Engineer: Which surface of the target does the binder cover?

Analyst: A mostly helical patch on a hemerythrin HHE cation binding domain protein from Eggerthellaceae, where hydrophobic side chains lie among polar and charged ones. All structures and outcomes here are model predictions, so experiments might show something different.

Engineer: The target sequence is MAVNLDEFENLPDTAGMDIIDAMLAEHDRILEEADDFERMCLALMTTDAFDLASYLRKVRFIRAYADASHHKKEEDVLYSYMVANLGRIAENLIQHGMLVEHDAGRMATSKIEQAAQDYAVDPTDEHKLELLSWSMEYVHLIRRHVQKENDVVYPFARRSLSAEVLADLSSQANAYDPQG

The starting minibinder, 75 residues long, is MEEEIERVRGMSPEELRRYAVEEFGLDMDPAPPEVAEELFSLLQDYIEARVQGDEELEEFFRVAILRVYRMYKAQ

Modelled complex:
Amino acid sequence: MAVNLDEFENLPDTAGMDIIDAMLAEHDRILEEADDFERMCLALMTTDAFDLASYLRKVRFIRAYADASHHKKEEDVLYSYMVANLGRIAENLIQHGMLVEHDAGRMATSKIEQAAQDYAVDPTDEHKLELLSWSMEYVHLIRRHVQKENDVVYPFARRSLSAEVLADLSSQANAYDPQG
Amino acid sequence: MEEEIERVRGMSPEELRRYAVEEFGLDMDPAPPEVAEELFSLLQDYIEARVQGDEELEEFFRVAILRVYRMYKAQ
């Protein structure tokens, strides 16, 4: 399945960037989307404004950009190397922190999709609550996740990896094909 | 500091169990061996982070330890 990012605006141009700097720029864009998603949730809660296409567009952004482009590159290039080469601390950071949260994000995204479809067909208060609840669970999850990566995992990676290794990983990330 | 890190890395399962009980209040008896090994690995990282004064790593591993423990107890 091809990853298509054409419908999303203002994605950062990370060509030629260091892998961690690129990931940080991608985080800024993901957080921007989470802020917009929260505004959509607030509008639904306060004005009953609802548009299924807008919610499904958030689902596509999460799956195509946040997950297939960003998290998969992070997992396949950076985290894979860290687990193989940086010992117990790196293994525990990745296995017991970041990969668990990537999977939680994927599950929350599926729940958002289902809840949005359910609300579109049958706009009860219970379906509205489900949609708002799963949407805000994703928003909070991604904010906490990004904070841990920015403040703990990425600094650990920078001080643990040589400049030569970081350059190699950066080259791999720049050539990364999310299709596999 | 290197001497303290080597001591932490050399802690026995009994020492780690005692640490889990005394510092976290965890009920380790009778944790399955796989759960115990996972918790002990995280505990070593936690204690190493404390020795190094790395508060952000320390907090990261504290949360991870509690999450693994709660998942075991929910079974």

What does S41D/D45E do in binder helix 3?

Analyst: The variant ranks lower than its parent, meaning the best design so far. Binder S41 and D45 both hydrogen-bond to target N92, and D45 forms a salt bridge with target R88. The variant has no reliable placement, so its contacts are unknown.

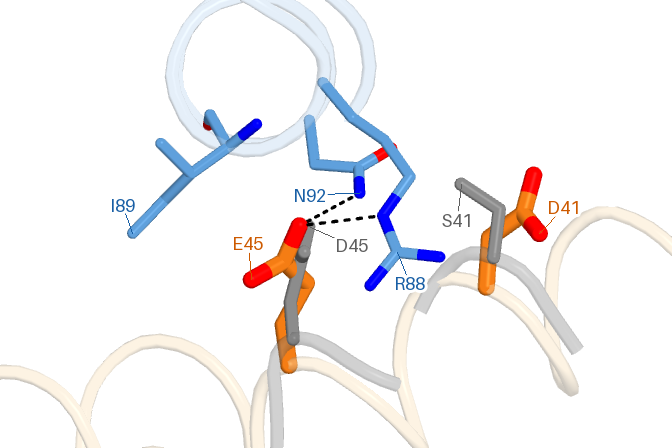
S41D/D45E near target R88, I89 and N92, with old side chains gray, new ones orange and target residues blue. Here and below, any dashes link polar atoms that lie close in one sampled model; the text counts only contacts that most of the models share.

Engineer: And F61A, in helix 4?

Analyst: It is predicted to be harmful. Binder F61 rests against target I89, N92 and L93. Alanine probably leaves that surface uncovered, and no clear binding mode emerges.

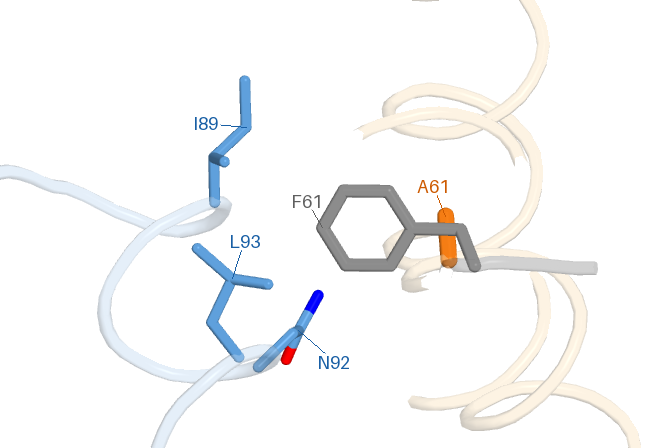
F61A beside target I89, N92 and L93.

Engineer: What about S41K?

Analyst: That is inferior by the score, with an uncertain complex. A long, positive lysine may lose serine's hydrogen bond to target N92 or be repelled by target R88.

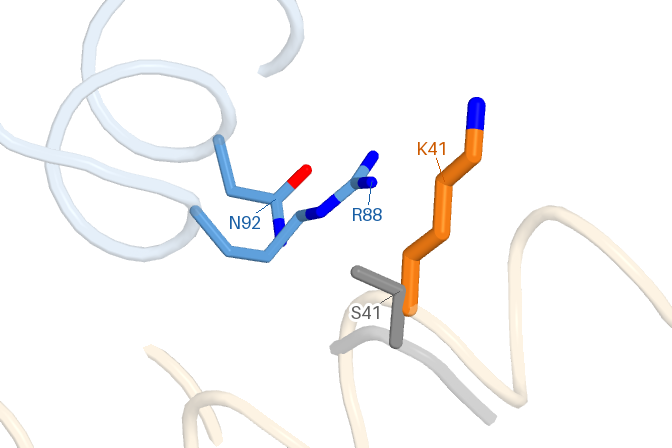
S41K with target R88 and N92.

Engineer: How does L42I/D54E fare?

Analyst: It ranks about level, so the parent stays. Binder position 42 keeps its contact with target H96 but loses N92, while loop position 54 gives up its salt bridge to target R159. The contacts don't explain why those losses cost so little.

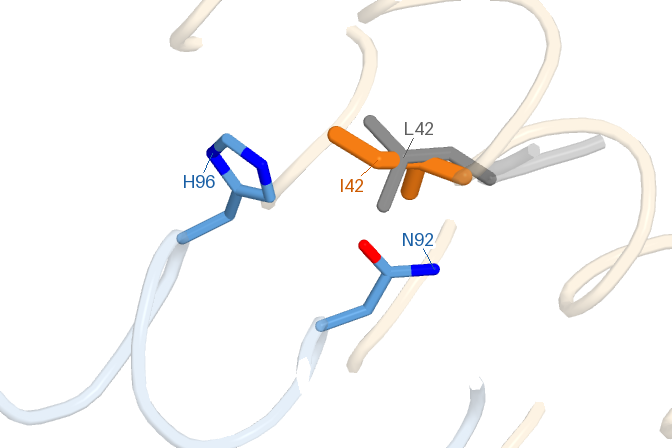
L42I beside target N92 and H96.

Engineer: What happens with F61M?

Analyst: It is predicted to bind more tightly and becomes the parent. Methionine still meets target N92 and L93, though not I89. Binder E38 also loses its hydrogen bond to target H96, and binder L57 its contact with target L93. The contacts alone don't explain the gain, but a flexible chain may fit better than a rigid ring.

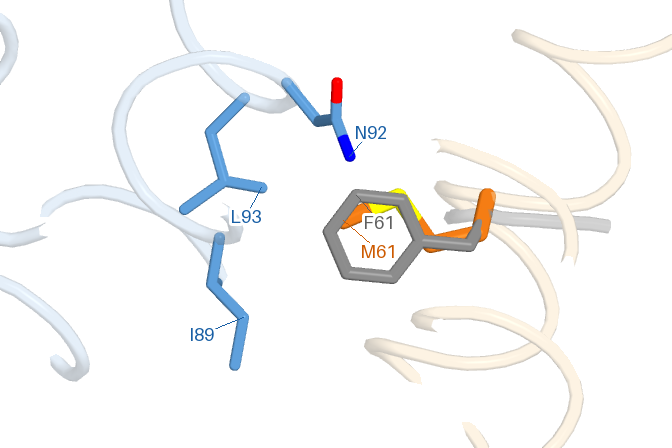
F61M with target I89, N92 and L93.

Engineer: And A64L, a turn further along helix 4?

Analyst: It is predicted to be harmless, but brings no gain and isn't kept. Alanine only grazes target H96, whereas leucine lies against H96 and G97. Losses elsewhere, including binder M61's contact with target N92, may offset that.

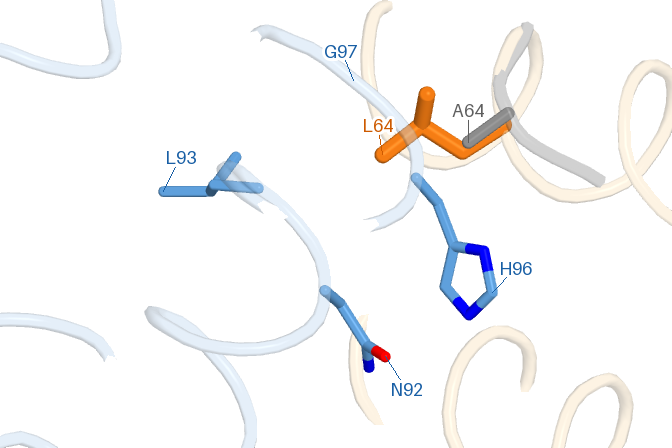
A64L near target N92, L93, H96 and G97.

Engineer: What about L42Y/A64L?

Analyst: This variant ranks higher, and both substitutions carry forward. Binder Y42 retains leucine's contacts with target N92 and H96 and adds a hydrogen bond to H96, while binder L64 now meets N92. Since A64L alone makes little difference, the tyrosine probably supplies the gain, at least alongside L64.

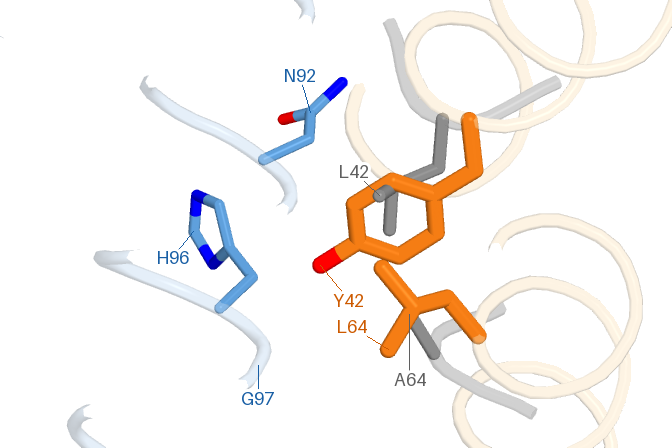
L42Y/A64L with target N92, H96 and G97.

Engineer: How does Y42H/D45Y compare?

Analyst: It is far inferior by the score and cannot be placed with confidence. Histidine may not reproduce tyrosine's bond to target H96, and a ring at binder position 45 may crowd target R88, I89 and N92. Either could be responsible.

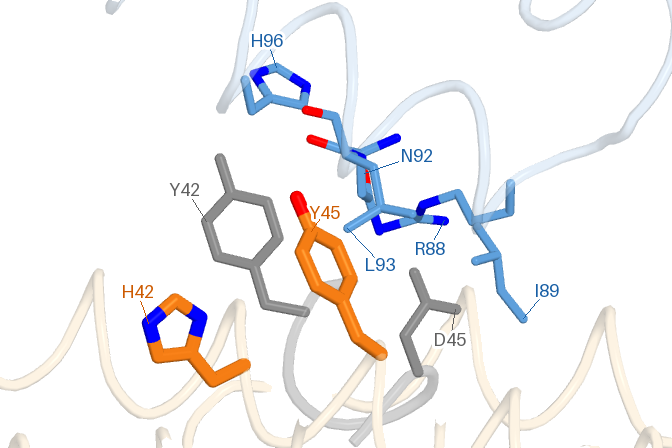
Y42H/D45Y near target R88, I89, N92 and H96.

Engineer: And E56D/L57I/F60I, all in helix 4?

Analyst: Predicted binding is much weaker, with no dependable pose. In the parent, E56 only brushes the target, but L57 covers target I89 and L93, and F60 spreads across target L93, G97, M98, K148 and V152. Isoleucines may fill that space poorly, though the substitutions can't be judged separately.

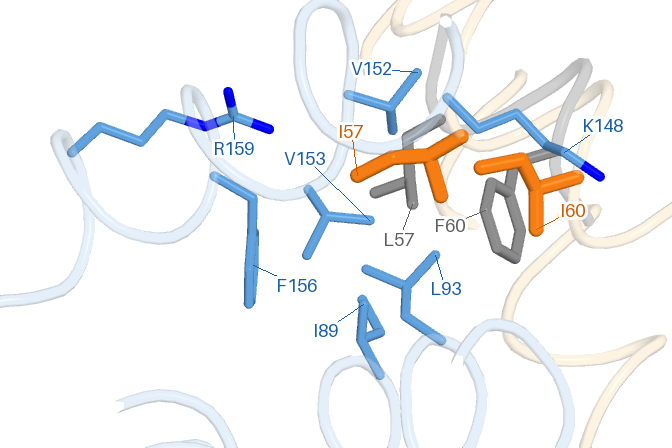
L57I/F60I near target I89, L93, K148 and V152.

Engineer: What does Y42W/Q44L do?

Analyst: It ranks far lower, and its contacts are unresolved. Binder Q44 only skims target R88, whereas Y42 hydrogen-bonds to target H96. The bulkier tryptophan, lacking tyrosine's hydroxyl, is a plausible cause, but Q44L may contribute.

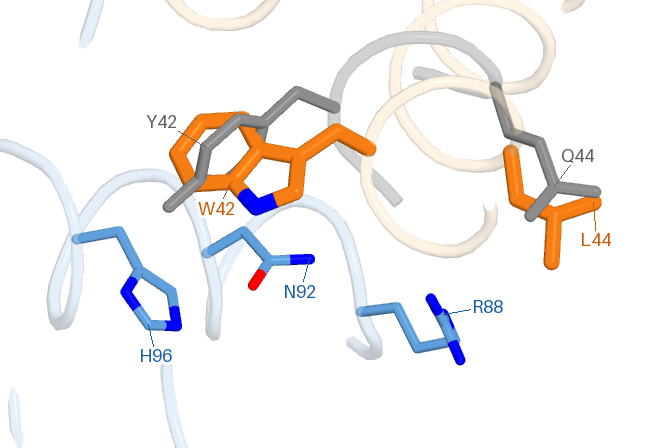
Y42W/Q44L beside target R88, N92 and H96.

Engineer: What about reversing a charge with E55R?

Analyst: The ranking is essentially unchanged, and the parent stays. Neither side chain makes lasting contact with the target, which probably explains the tolerance.

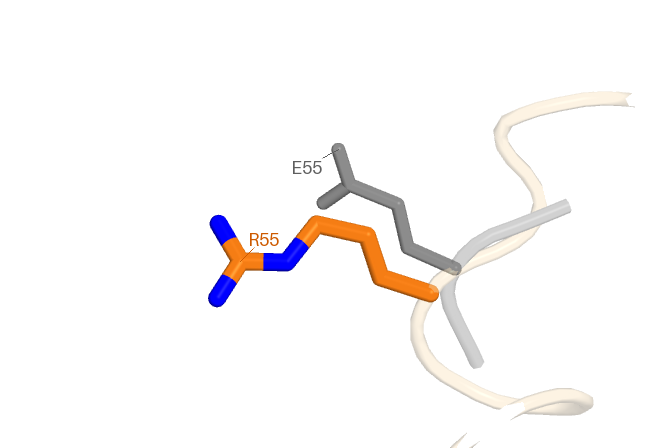
E55R, with no target residue close enough to draw.

Engineer: And M61V?

Analyst: It is predicted to be very harmful, leaving no convincing complex. Valine is short and branches near the backbone, so it probably cannot reach target N92 and L93 as methionine does. That agrees with the alanine result.

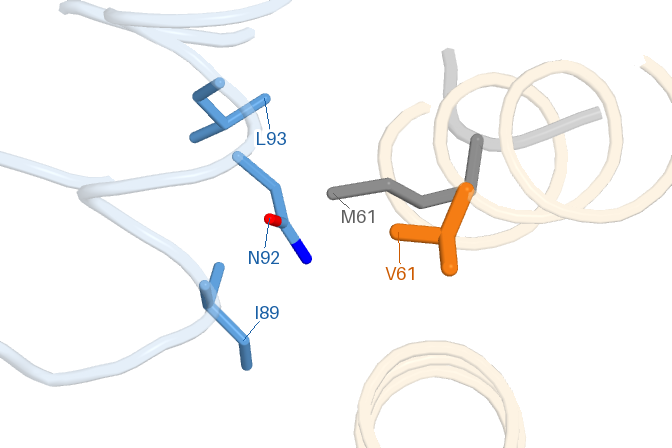
M61V near target I89, N92 and L93.

Engineer: How does L57D/F60L do?

Analyst: It ranks far below the parent, and its position on the target is uncertain. Aspartate puts a charge where leucine meets hydrophobic target I89 and L93, while F60L shrinks a broad aromatic side chain. Both could undermine the packing.

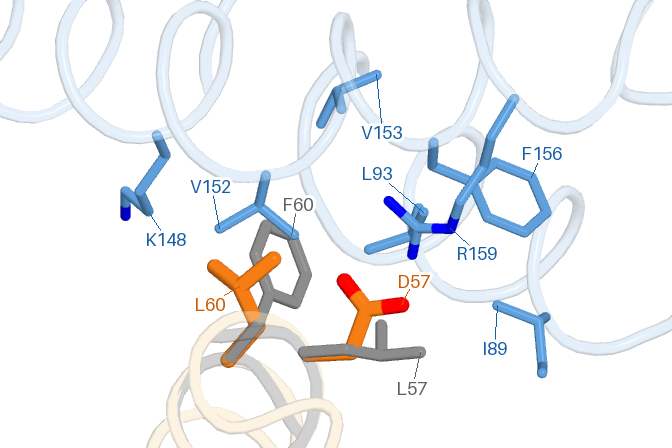
L57D/F60L laid onto the parent's pose, near target I89, L93, V152 and F156.

Engineer: What about F60W/M61S?

Analyst: This variant is expected to bind much more weakly, and no trustworthy arrangement emerges. Both parent residues touch target L93. Serine fits the pattern of short side chains faring badly at binder position 61, though tryptophan may also be too large at 60.

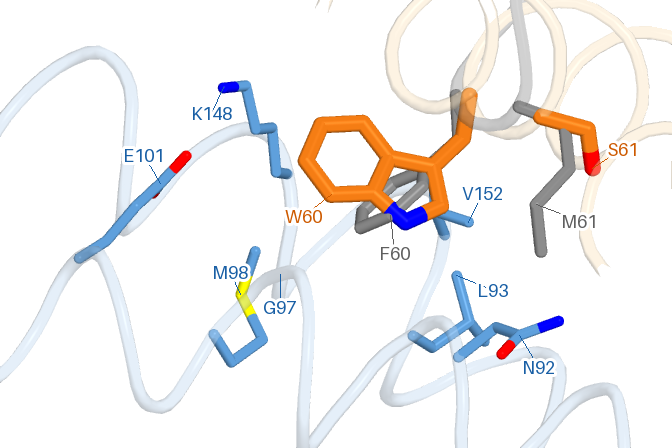
F60W/M61S with target N92, L93, G97, M98 and V152.

Engineer: Back in helix 3, what does D45L do?

Analyst: By the score it is far inferior, with no settled pose. Leucine can form neither aspartate's salt bridge to target R88 nor its hydrogen bond to target N92, and this variant can't tell us which matters.

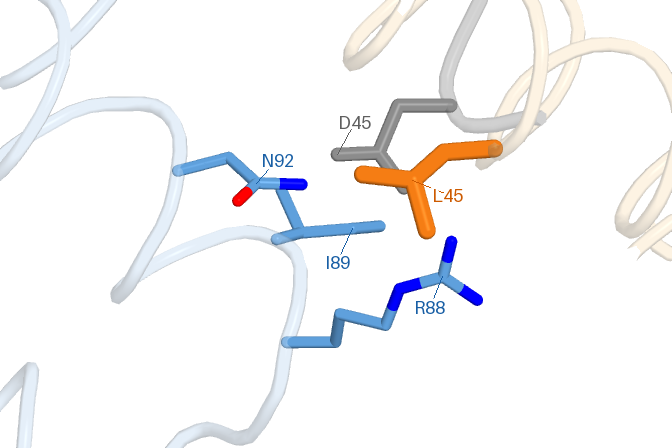
D45L beside target R88, I89 and N92.

Engineer: And D45S?

Analyst: It is predicted to bind much more tightly and becomes the parent. Serine keeps the contact with target I89 and the hydrogen bond to N92. The salt bridges from binder positions 45 and 48 to target R88 disappear, so they seem dispensable. Meanwhile binder E48 settles against I89, binder S41 regains a backbone hydrogen bond with N92, and binder Q52 bonds to target R159. I infer that position 45 suits a small polar residue, which also fits the results for variants carrying leucine, tyrosine or glutamate there.

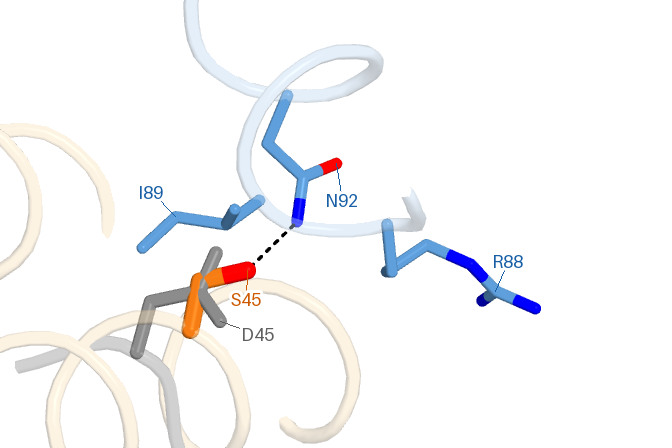
D45S beside target R88, I89 and N92.

Engineer: What happens with Y42M/E48P/D54I?

Analyst: The combination is predicted to be very harmful, and the complex is poorly defined. It removes the groups behind binder Y42's hydrogen bond to target H96 and binder D54's salt bridge to target R159. Proline may also distort helix 3 where it meets target I89. No single cause can be assigned.

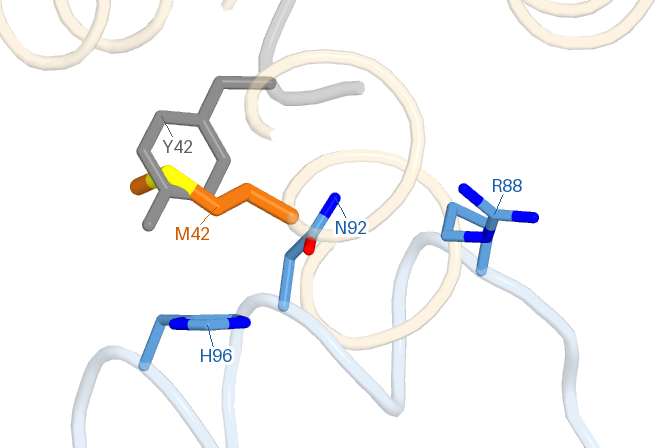
Y42M laid onto the parent's pose, near target R88, N92 and H96.

Engineer: And Q52R/R70N/M71K?

Analyst: It is superior by the score, and all three substitutions are kept. Binder position 52 trades its contacts with target R159 for packing against target F156, an aromatic partner that can suit arginine. Binder L64 also picks up contact with target N92. Binder positions 70 and 71 have no persistent target contact before or after, but indirect effects are possible, so the credit belongs to the set.

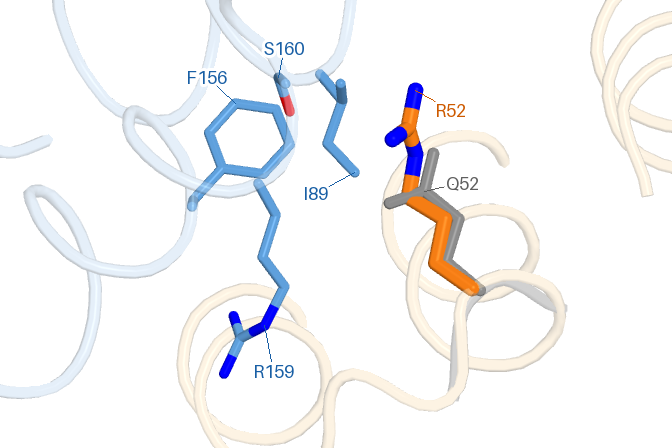
Q52R with target I89, F156, R159 and S160.

Engineer: Which design is best overall?

Analyst: That variant, carrying L42Y/D45S/Q52R/F61M/A64L/R70N/M71K. It ranks far higher than the start, and its interface is predicted with confidence.

Its sequence is MEEEIERVRGMSPEELRRYAVEEFGLDMDPAPPEVAEELFSYLQSYIEARVRGDEELEEFMRVLILRVYNKYKAQ

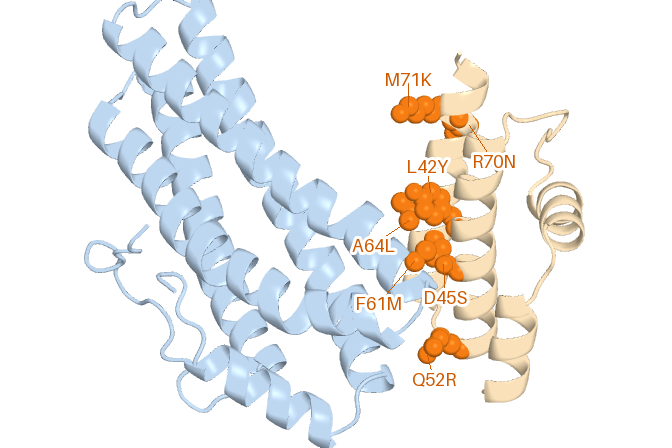
The final complex, with the target pale blue, the binder pale orange and side chains that differ from the start as orange spheres.

Engineer: So what does this target want from a binder?

Analyst: Along binder helix 3, the predictions favor neutral hydrogen-bonding side chains: serines at 41 and 45 for target N92, and tyrosine at 42 for target H96. Along helix 4, they favor hydrophobic cover around target L93, from leucine at 57, phenylalanine at 60 and a long, flexible methionine at 61. Binder R52 against target F156, L64 against target N92 and D54 paired with target R159 complete the picture, though their individual value is unproven.

The predictions disfavor lysine at binder position 41, large side chains at 45 and short ones at 61. Variants that replace F60, put a charge at 57 or bring proline into helix 3 also fare badly, although that evidence comes only from combined substitutions. Salt bridges to target R88 appear less valuable than a close fit around target I89 and N92.